Design review of a minibinder against a bacterial Knr4/Smi1-like domain-containing protein

Target sequence: MIFDLITTSNILEKGDLESLDNYVFENGKGFPVSYKNFVKKYGYGLSCELFIIYIPMKEYGDSFFIRSKEIISTYQDVLDNEEELWFDLGLNVKHDKLKYLIPFSISENGDYLFWDISTENKNEYDIYITDFRGVAFTKVANNLYELFDKITSNKNFKKALHYNETNLPKLFKPLKQKTLTNKI

Starting binder, 92 residues: MMSEEEEKDELDYFEEEAEKAEEEVDEAESISEESKRRLRSYARALRRLIKEYKRAIKDSDDDDIVEKFLESVQDFLEEVQEELKELKEEAE

Predicted structure:
């Protein structure tokens, strides 16, 4: 399987490839293979005019390690401070499963993408999306190849993007992180 | 295009309106507890979107990405305000 997004410029930020290859989650496994291949091909940018997929970039702004922690802490704060949750984690995602959900992307509409690392199969994890309200988790793909195929398909995009009127373009717009001042 | 001062003023507005919405939910005596929980979830989701807009302003060099997050915040704030108005009118 391959990614067929067309880049809109030549300047790619691929981040910290050593961390990409070597990082291990609590399940004893690394980043999923489709994600590693995506990052090695494209790097940091806006996918399909909708998703920013976070990549390892050490301690800079949109680094996976910063953003994943920030996003999950928001959900954890809600769980820690409210006995009756204002959001439903869905039939497939229970309160005690949040520790297995790893945020890795945001959409320009404020949706998040998560891996469920409890679902490891052949070095891939199931992918979930929230809506911009963050009140439900819906499984949308088994890997990034499938995700991008769905959201760019004129027949299948509604299976992942309920609110969209059209499928998404096969584009990748490279982005650059603003350099963290004081940290080099 | 908006200056940094204009972006800060706009952020202050969104934060104030989100806080106002939460206070109105908490102070509503005639709205059911189930409706209050739902409105609280909307107001807190709005605050999360405002945080993402702040990050886009700070961290993105792309004006289109910043504008898209702004549109998302504006749309969701309007939805929260409309829901509050409808529930208050029903309570009368």
């Amino acid at each position: 399987m391959i990614f067929d997004l067309i880049t809109t410029s030549n300047i790619l930020e691929k981040g910290d490839l050593e961390s990409l290859d070597n990082y291990v989650f609590e399940n004893g496994k690394g980043f999923p293979v489709s994600y590693k291949n995506f990052v090695k091909k494209y790097g940091y940018g806006l996918s399909c005019e909708l998703f920013i997929i976070y990549i390892p970039m050490k301690e800079y702004g949109d680094s996976f390690f910063i953003r994943s922690k920030e996003i999950i802490s928001t959900y954890q704060d809600v769980l820690d401070n409210e006995e009756e949750l204002w959001f439903d984690l869905g039939l497939n995602v229970k309160h005690d499963k949040l520790k297995y959900l790893i945020p890795f992307s945001i959409s320009e509409n404020g949706d998040y993408l998560f891996w469920d690392i409890s679902t490891e199969n052949k070095n891939e994890y199931d992918i979930y999306i929230t809506d911009f309200r963050g009140v439900a988790f819906t499984k949308v793909a088994n890997n990034l190849y499938e995700l991008f195929d769905k959201i760019t398909s004129n027949k299948n995009f509604k299976k992942a993007l309920h609110y969209n009127e059209t499928n998404l373009p096969k584009l990748f717009k490279p982005l650059k992180q603003k350099t963290l001042t004081n940290k080099i | 295009m908006m200056s940094e001062e204009e972006e800060k003023d706009e952020l202050d507005y969104f934060e104030e309106e989100a806080e106002k919405a939460e206070e109105e939910v908490d102070e509503a005596e005639s709205i059911s507890e189930e409706s209050k929980r739902r409105l609280r979830s909307y107001a807190r989701a709005l605050r999360r979107l405002i945080k993402e807009y702040k990050r886009a302003i700070k961290d993105s060099d792309d004006d289109d990405i910043v504008e898209k997050f702004l549109e998302s915040v504006q749309d969701f704030l309007e939805e929260v305000q409309e829901e509050l108005k409808e529930l208050k009118e029903e309570a009368e």

The binder meets the target through its second and third helices and the loop between them. The site includes target Ile52, Ile106 and Tyr112 on strands, Arg67 and Glu70 on a helix, and loop residues such as Asp62, Glu108, Phe132, Arg133 and Lys178. All structures and binding outcomes here are computed predictions, not assay measurements. Each variant makes one substitution in the current lead, initially the starting binder.

Binder Glu79 to Tyr replaces a third-helix residue that forms a salt bridge with target Arg133. The variant's affinity is estimated to be higher than that of the starting binder, and it becomes the current lead. Tyr79 makes no steady target contact, so the contacts do not explain the gain, though the salt bridge is evidently dispensable.

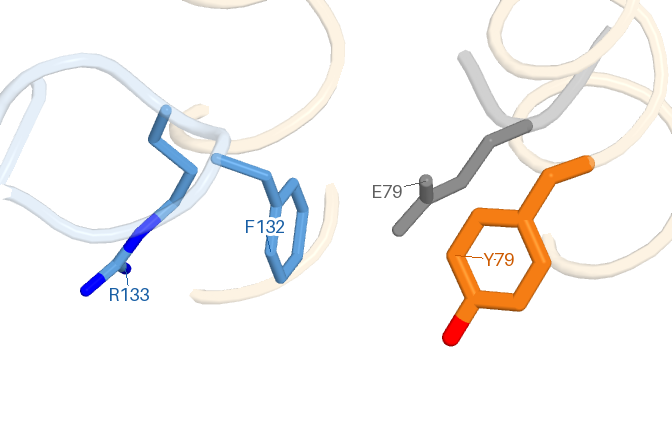
Glu79 to Tyr near target Phe132 and Arg133, with the old side chain in gray, the new one in orange and target residues in blue. Here and below, any dashes link polar atoms that lie close in one sampled model; the discussion ignores those that don't recur across predictions.

Binder Asp59 to Asn changes the end of the second helix, where the aspartate rests on target Gly61, close to the like charge of target Asp62. The predicted call is that binding is up, and Asn59 is kept. It only grazes target Asp62 and Lys176 through Lys178, while binder Arg40 gains a salt bridge with target Glu84. The likely benefit is the removal of charge repulsion with little change in shape.

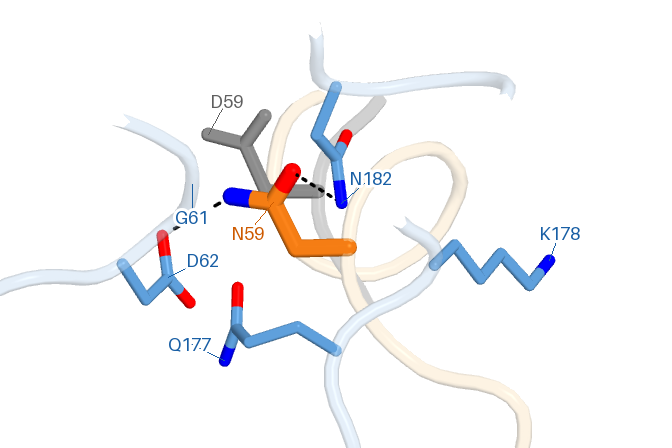
Asp59 to Asn, with target Gly61, Asp62, Gln177 and Lys178.

Binder Glu52 to Ile alters a second-helix residue that forms a salt bridge with target Arg67, hydrogen bonds to Tyr112 and lies against Ile106 and Tyr112. The substitution is predicted to be strongly affinity-reducing and is dropped. No reliable bound arrangement emerges. Isoleucine offers a nonpolar surface but can make neither polar interaction, which probably accounts for the loss.

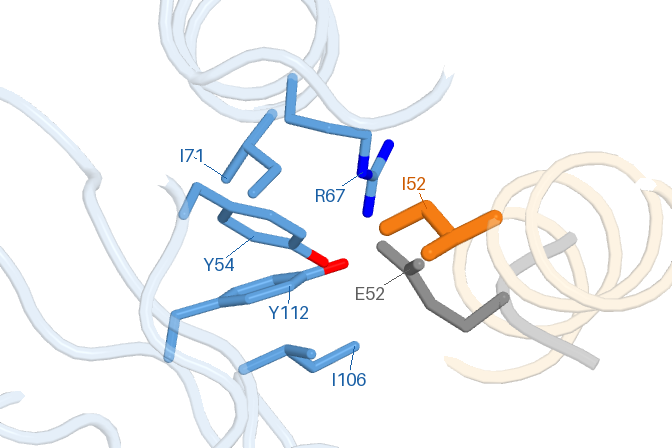
Glu52 to Ile, overlaid on the earlier design's pose, with target Arg67, Ile106 and Tyr112.

Binder Tyr42 to Gln changes a second-helix residue with no consistent target contact. The variant is expected to bind on par with the current lead, which stays in place. Gln42 merely brushes target Arg133, suggesting a peripheral position where the ring contributes little.

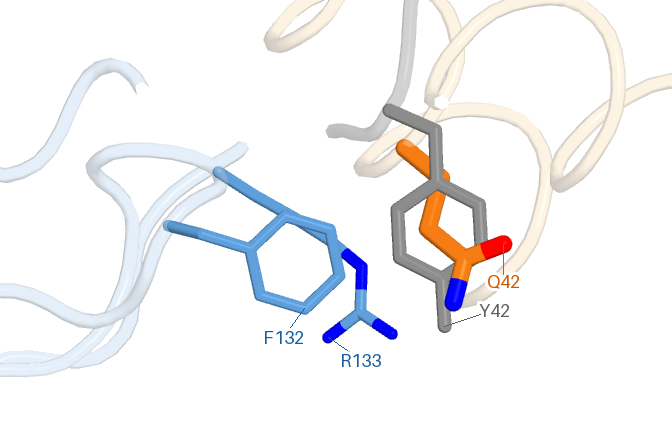
Tyr42 to Gln, with target Phe132 and Arg133.

Binder Asn59 to Pro replaces the amide in light contact with target Asp62 and Lys176 through Lys178. Modelled binding deteriorates sharply, so Asn59 stays. The variant cannot be placed on the target with confidence. Proline lacks a backbone amide hydrogen and restricts the chain, so it may distort the end of the helix and the loop that follows.

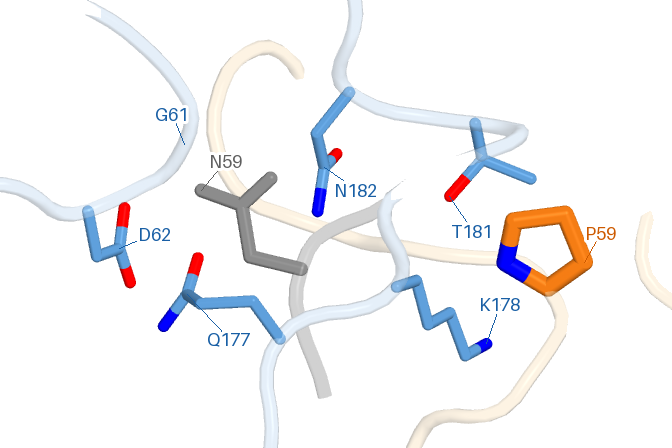
Asn59 to Pro, overlaid on the earlier design's pose, with target Gly61, Asp62, Gln177 and Lys178.

Binder Lys68 to Asn shortens a third-helix side chain that lies against target Glu108. Affinity is estimated to be close to that of the current lead, and the substitution is not adopted. Asn68 keeps that contact and adds a hydrogen bond to Glu108, while binder Asn59 gains a backbone hydrogen bond with target Lys178. A small polar residue apparently serves as well as a positive charge here.

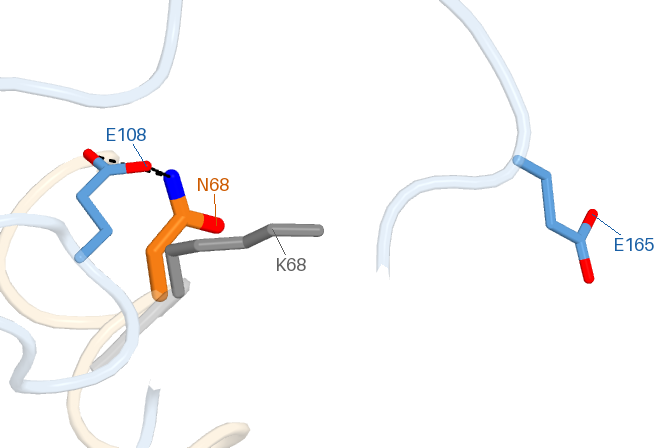
Lys68 to Asn, with target Glu108 and Glu165.

Binder Ser60 to Gln enlarges a loop residue that, in the current lead, scarcely reaches target Lys178. The prediction is that binding is far down, and Ser60 is retained. Gln60 makes a backbone hydrogen bond to Lys178, and binder Arg48 gains a bond to the backbone of target Phe132. However, binder Asp61 loses its packing on Lys178 and comes near the like charge of target Asp62. The larger side chain may rearrange the loop unfavorably.

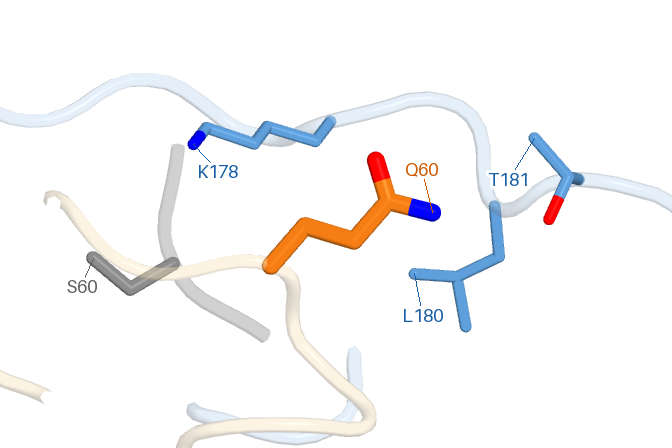
Ser60 to Gln, with target Lys178, Leu180 and Thr181.

Binder Arg55 to Lys changes a second-helix residue that forms salt bridges with target Asp62 and Glu70, hydrogen bonds to the Gly61 backbone and lies against the like-charged Arg67. The substitution is predicted to be affinity-enhancing and joins Tyr79 and Asn59 in the current lead. Lys55 keeps only the Glu70 bridge and the Arg67 contact. Binder Asn59 now rests on target Gly61, and binder Arg40 loses its bridge to target Glu84. The slimmer lysine may fit more easily beside Arg67, but the contacts alone do not explain the gain.

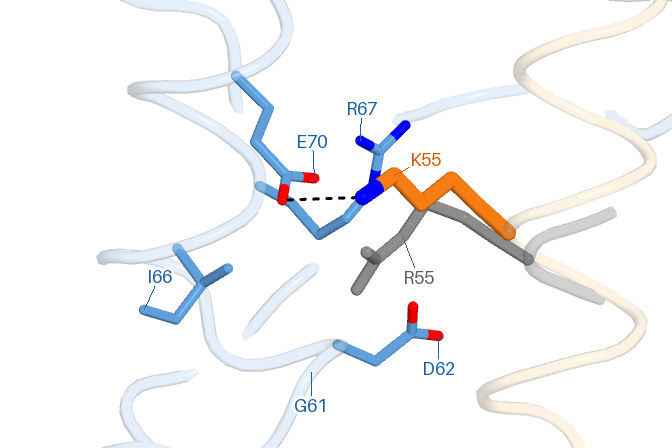
Arg55 to Lys, with target Gly61, Asp62, Arg67 and Glu70.

Binder Leu49 to Phe enlarges a second-helix residue that now just skims target Asn109 and Gly110. The variant is expected to bind much more weakly than the current lead and is set aside. Phe49 does pack against target Phe132, and binder Arg44 and Ser60 gain contacts with target Glu82 and Lys178, respectively. None of this explains the loss, although the rigid ring may crowd the binder's helices or shift their seating.

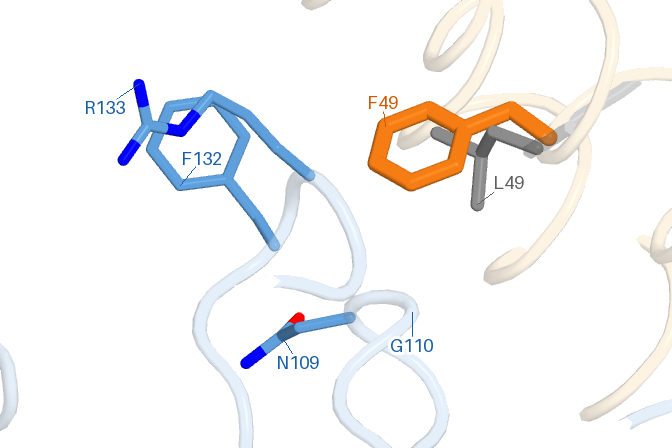
Leu49 to Phe, with target Asn109, Gly110, Phe132 and Arg133.

Binder Phe69 to Tyr adds a hydroxyl to a third-helix ring that sits against target Ile106 and Glu108. Predicted binding falls steeply, so Phe69 stays. Tyr69 keeps the Glu108 contact but loses Ile106. Binder Lys55 also stops packing on target Arg67, while binder Glu4 gains a salt bridge with target Lys178. The hydroxyl probably suits this nonpolar patch poorly and displaces the ring.

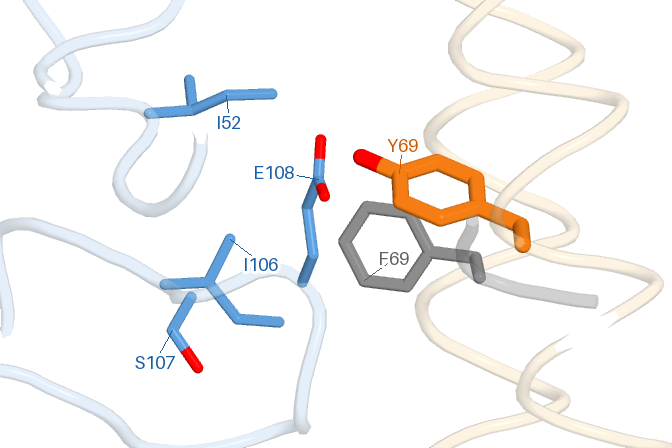
Phe69 to Tyr, with target Ile52, Ile106, Ser107 and Glu108.

Binder Lys58 to Ala trims a second-helix residue whose backbone hydrogen bonds to target Lys178. Estimated affinity is about the same as that of the current lead, which is retained. Ala58 has only a glancing contact with Lys178, so neither the lysine side chain nor that bond seems essential.

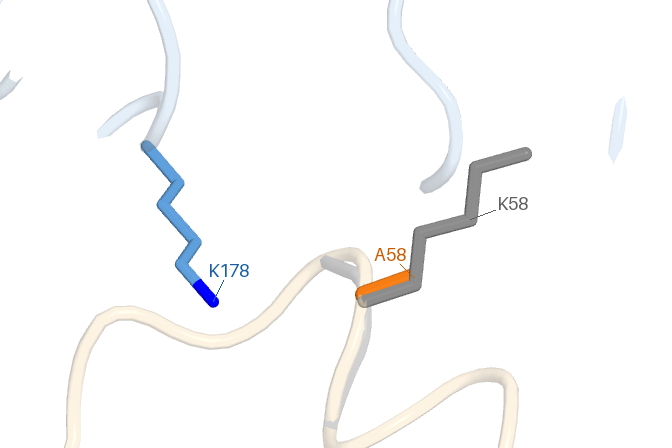
Lys58 to Ala, with target Lys178.

Binder Asp61 to Ser removes the charge from a loop residue resting on target Lys178. The computed call is that binding is flat, and Asp61 stays. Ser61 still rests on Lys178 and adds a hydrogen bond to the backbone of target Lys176. Elsewhere, binder Arg37 and Arg48 gain contacts with target Leu85 and Trp86, respectively. A small polar side chain appears sufficient, charged or not.

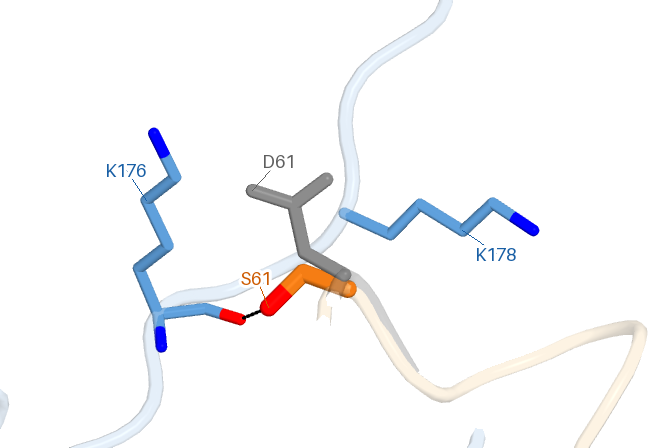
Asp61 to Ser, with target Lys176 and Lys178.

Binder Arg48 to Lys changes a second-helix residue that hydrogen bonds to the backbones of target Gly110, Phe132 and Arg133, and both bonds to and lies against Tyr112. The substitution is predicted to be severely affinity-reducing and is not kept. Lys48 leaves that network to touch target Thr74 and form a salt bridge with Asp77, while binder Lys55 gains packing on target Glu70. The site probably needs arginine's flat guanidinium group, which can donate hydrogen bonds over a wider span than lysine's single amine.

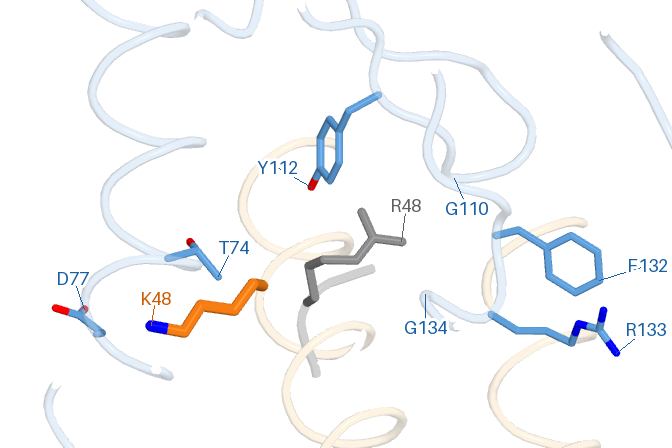
Arg48 to Lys, with target Thr74, Asp77, Gly110, Tyr112, Phe132 and Arg133.

Binder Asp61 to Trp puts a large aromatic at the loop position that leans on target Lys178. Much weaker binding than that of the current lead is expected, and the variant is discarded. Trp61 instead packs on target Ile52, Ile106 and Leu175 and hydrogen bonds to target Asp62. Binder Ser60 and Asp62 gain packing on target Lys178 and Lys173, respectively. The ring occupies a patch that binder Ile65 and Phe69 cover in the current lead, so it likely disrupts the existing fit.

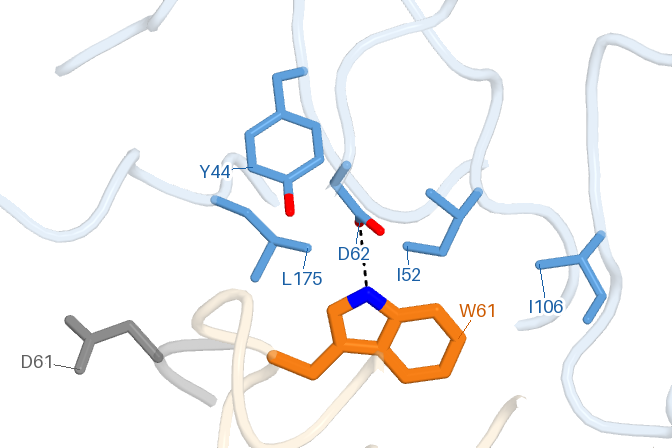
Asp61 to Trp, with the old binder overlaid on the new pose and target Ile52, Asp62, Ile106 and Leu175 drawn.

Binder Glu52 to Val places a small branched residue where glutamate engages target Arg67, Ile106 and Tyr112. Modelled binding worsens greatly, and Glu52 is retained. As with isoleucine, there is no dependable model of the complex, plausibly because the salt bridge and hydrogen bond are both lost.

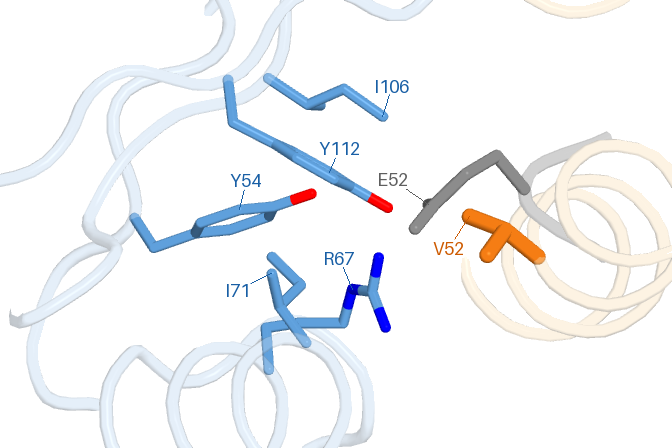
Glu52 to Val, overlaid on the earlier design's pose, with target Arg67, Ile106 and Tyr112.

Binder Lys68 to Tyr exchanges the flexible chain against target Glu108 for a ring. Affinity is estimated to be far lower than that of the current lead, so Lys68 stays. Tyr68 still contacts Glu108, and binder Ser60 gains a backbone hydrogen bond to target Lys178, leaving the loss unexplained by contacts. Since asparagine is tolerated, the ring's bulk is a likelier cause than the missing charge.

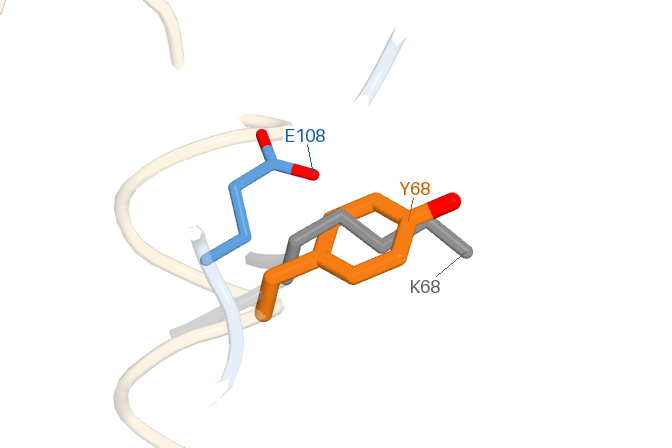
Lys68 to Tyr, with target Glu108.

Binder Glu52 to Asp keeps the charge but removes one methylene from the side chain that meets target Arg67, Ile106 and Tyr112. The predicted call is that binding is sharply down, and the current lead stands. Again no trustworthy bound arrangement appears. Together with isoleucine and valine, this suggests that the position needs both a carboxylate and glutamate's reach.

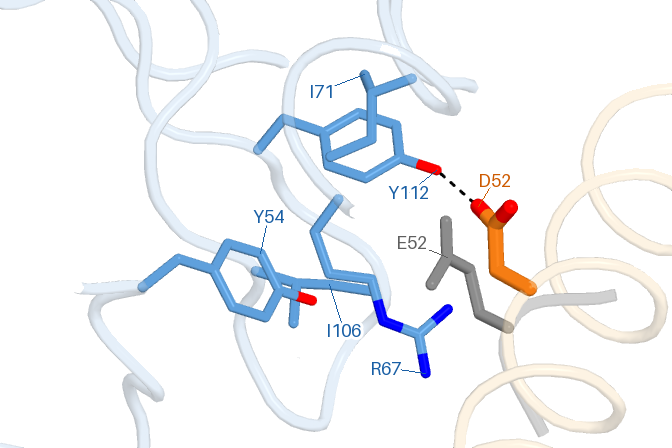
Glu52 to Asp, with target Arg67, Ile106 and Tyr112.

The best design overall carries Glu79 to Tyr, Asp59 to Asn and Arg55 to Lys. Its interface is modelled with confidence, and it is predicted to bind far better than the starting binder.

Final sequence: MMSEEEEKDELDYFEEEAEKAEEEVDEAESISEESKRRLRSYARALRRLIKEYKKAIKNSDDDDIVEKFLESVQDFLEYVQEELKELKEEAE

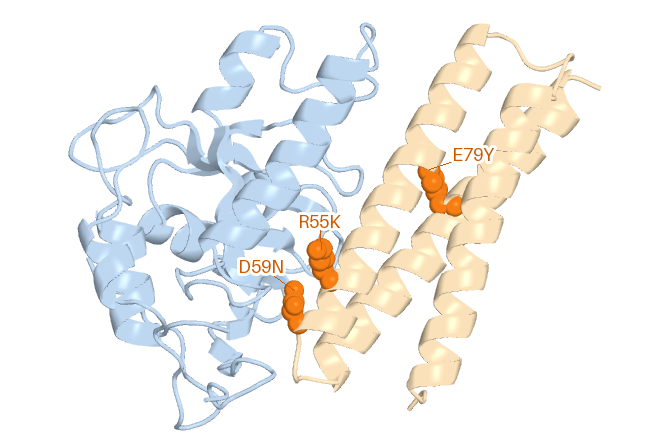
The whole final complex, with the target in pale blue, the binder in pale orange and side chains that differ from the start as orange spheres.

The predictions favor an interface built on binder Arg48 and Glu52, the first bonding to target Tyr112 and the backbones of Gly110, Phe132 and Arg133, the second reaching Arg67 and Tyr112. Even replacements of the same charge fare badly at both. Binder Phe69 supplies a nonpolar ring against target Ile106. Binder Ile65 covers target Leu46, Ile52 and Leu175, and binder Phe76 meets target Phe132, though neither is varied here.

Around that core, the predictions prefer lysine to arginine at binder position 55, facing target Glu70, and a neutral amide at 59, where Asn59 in the final model hydrogen bonds to target Tyr60, Gly61 and Asp62. Tyrosine is preferred to glutamate at binder position 79, while positions 42 and 58 tolerate the smaller residues tried. The binder loop does best with small polar residues at 60 and 61. The changes to avoid are proline at 59, glutamine at 60, a ring hydroxyl at 69, and aromatic bulk at 49, 61 or 68, even where they bring new contacts with the target.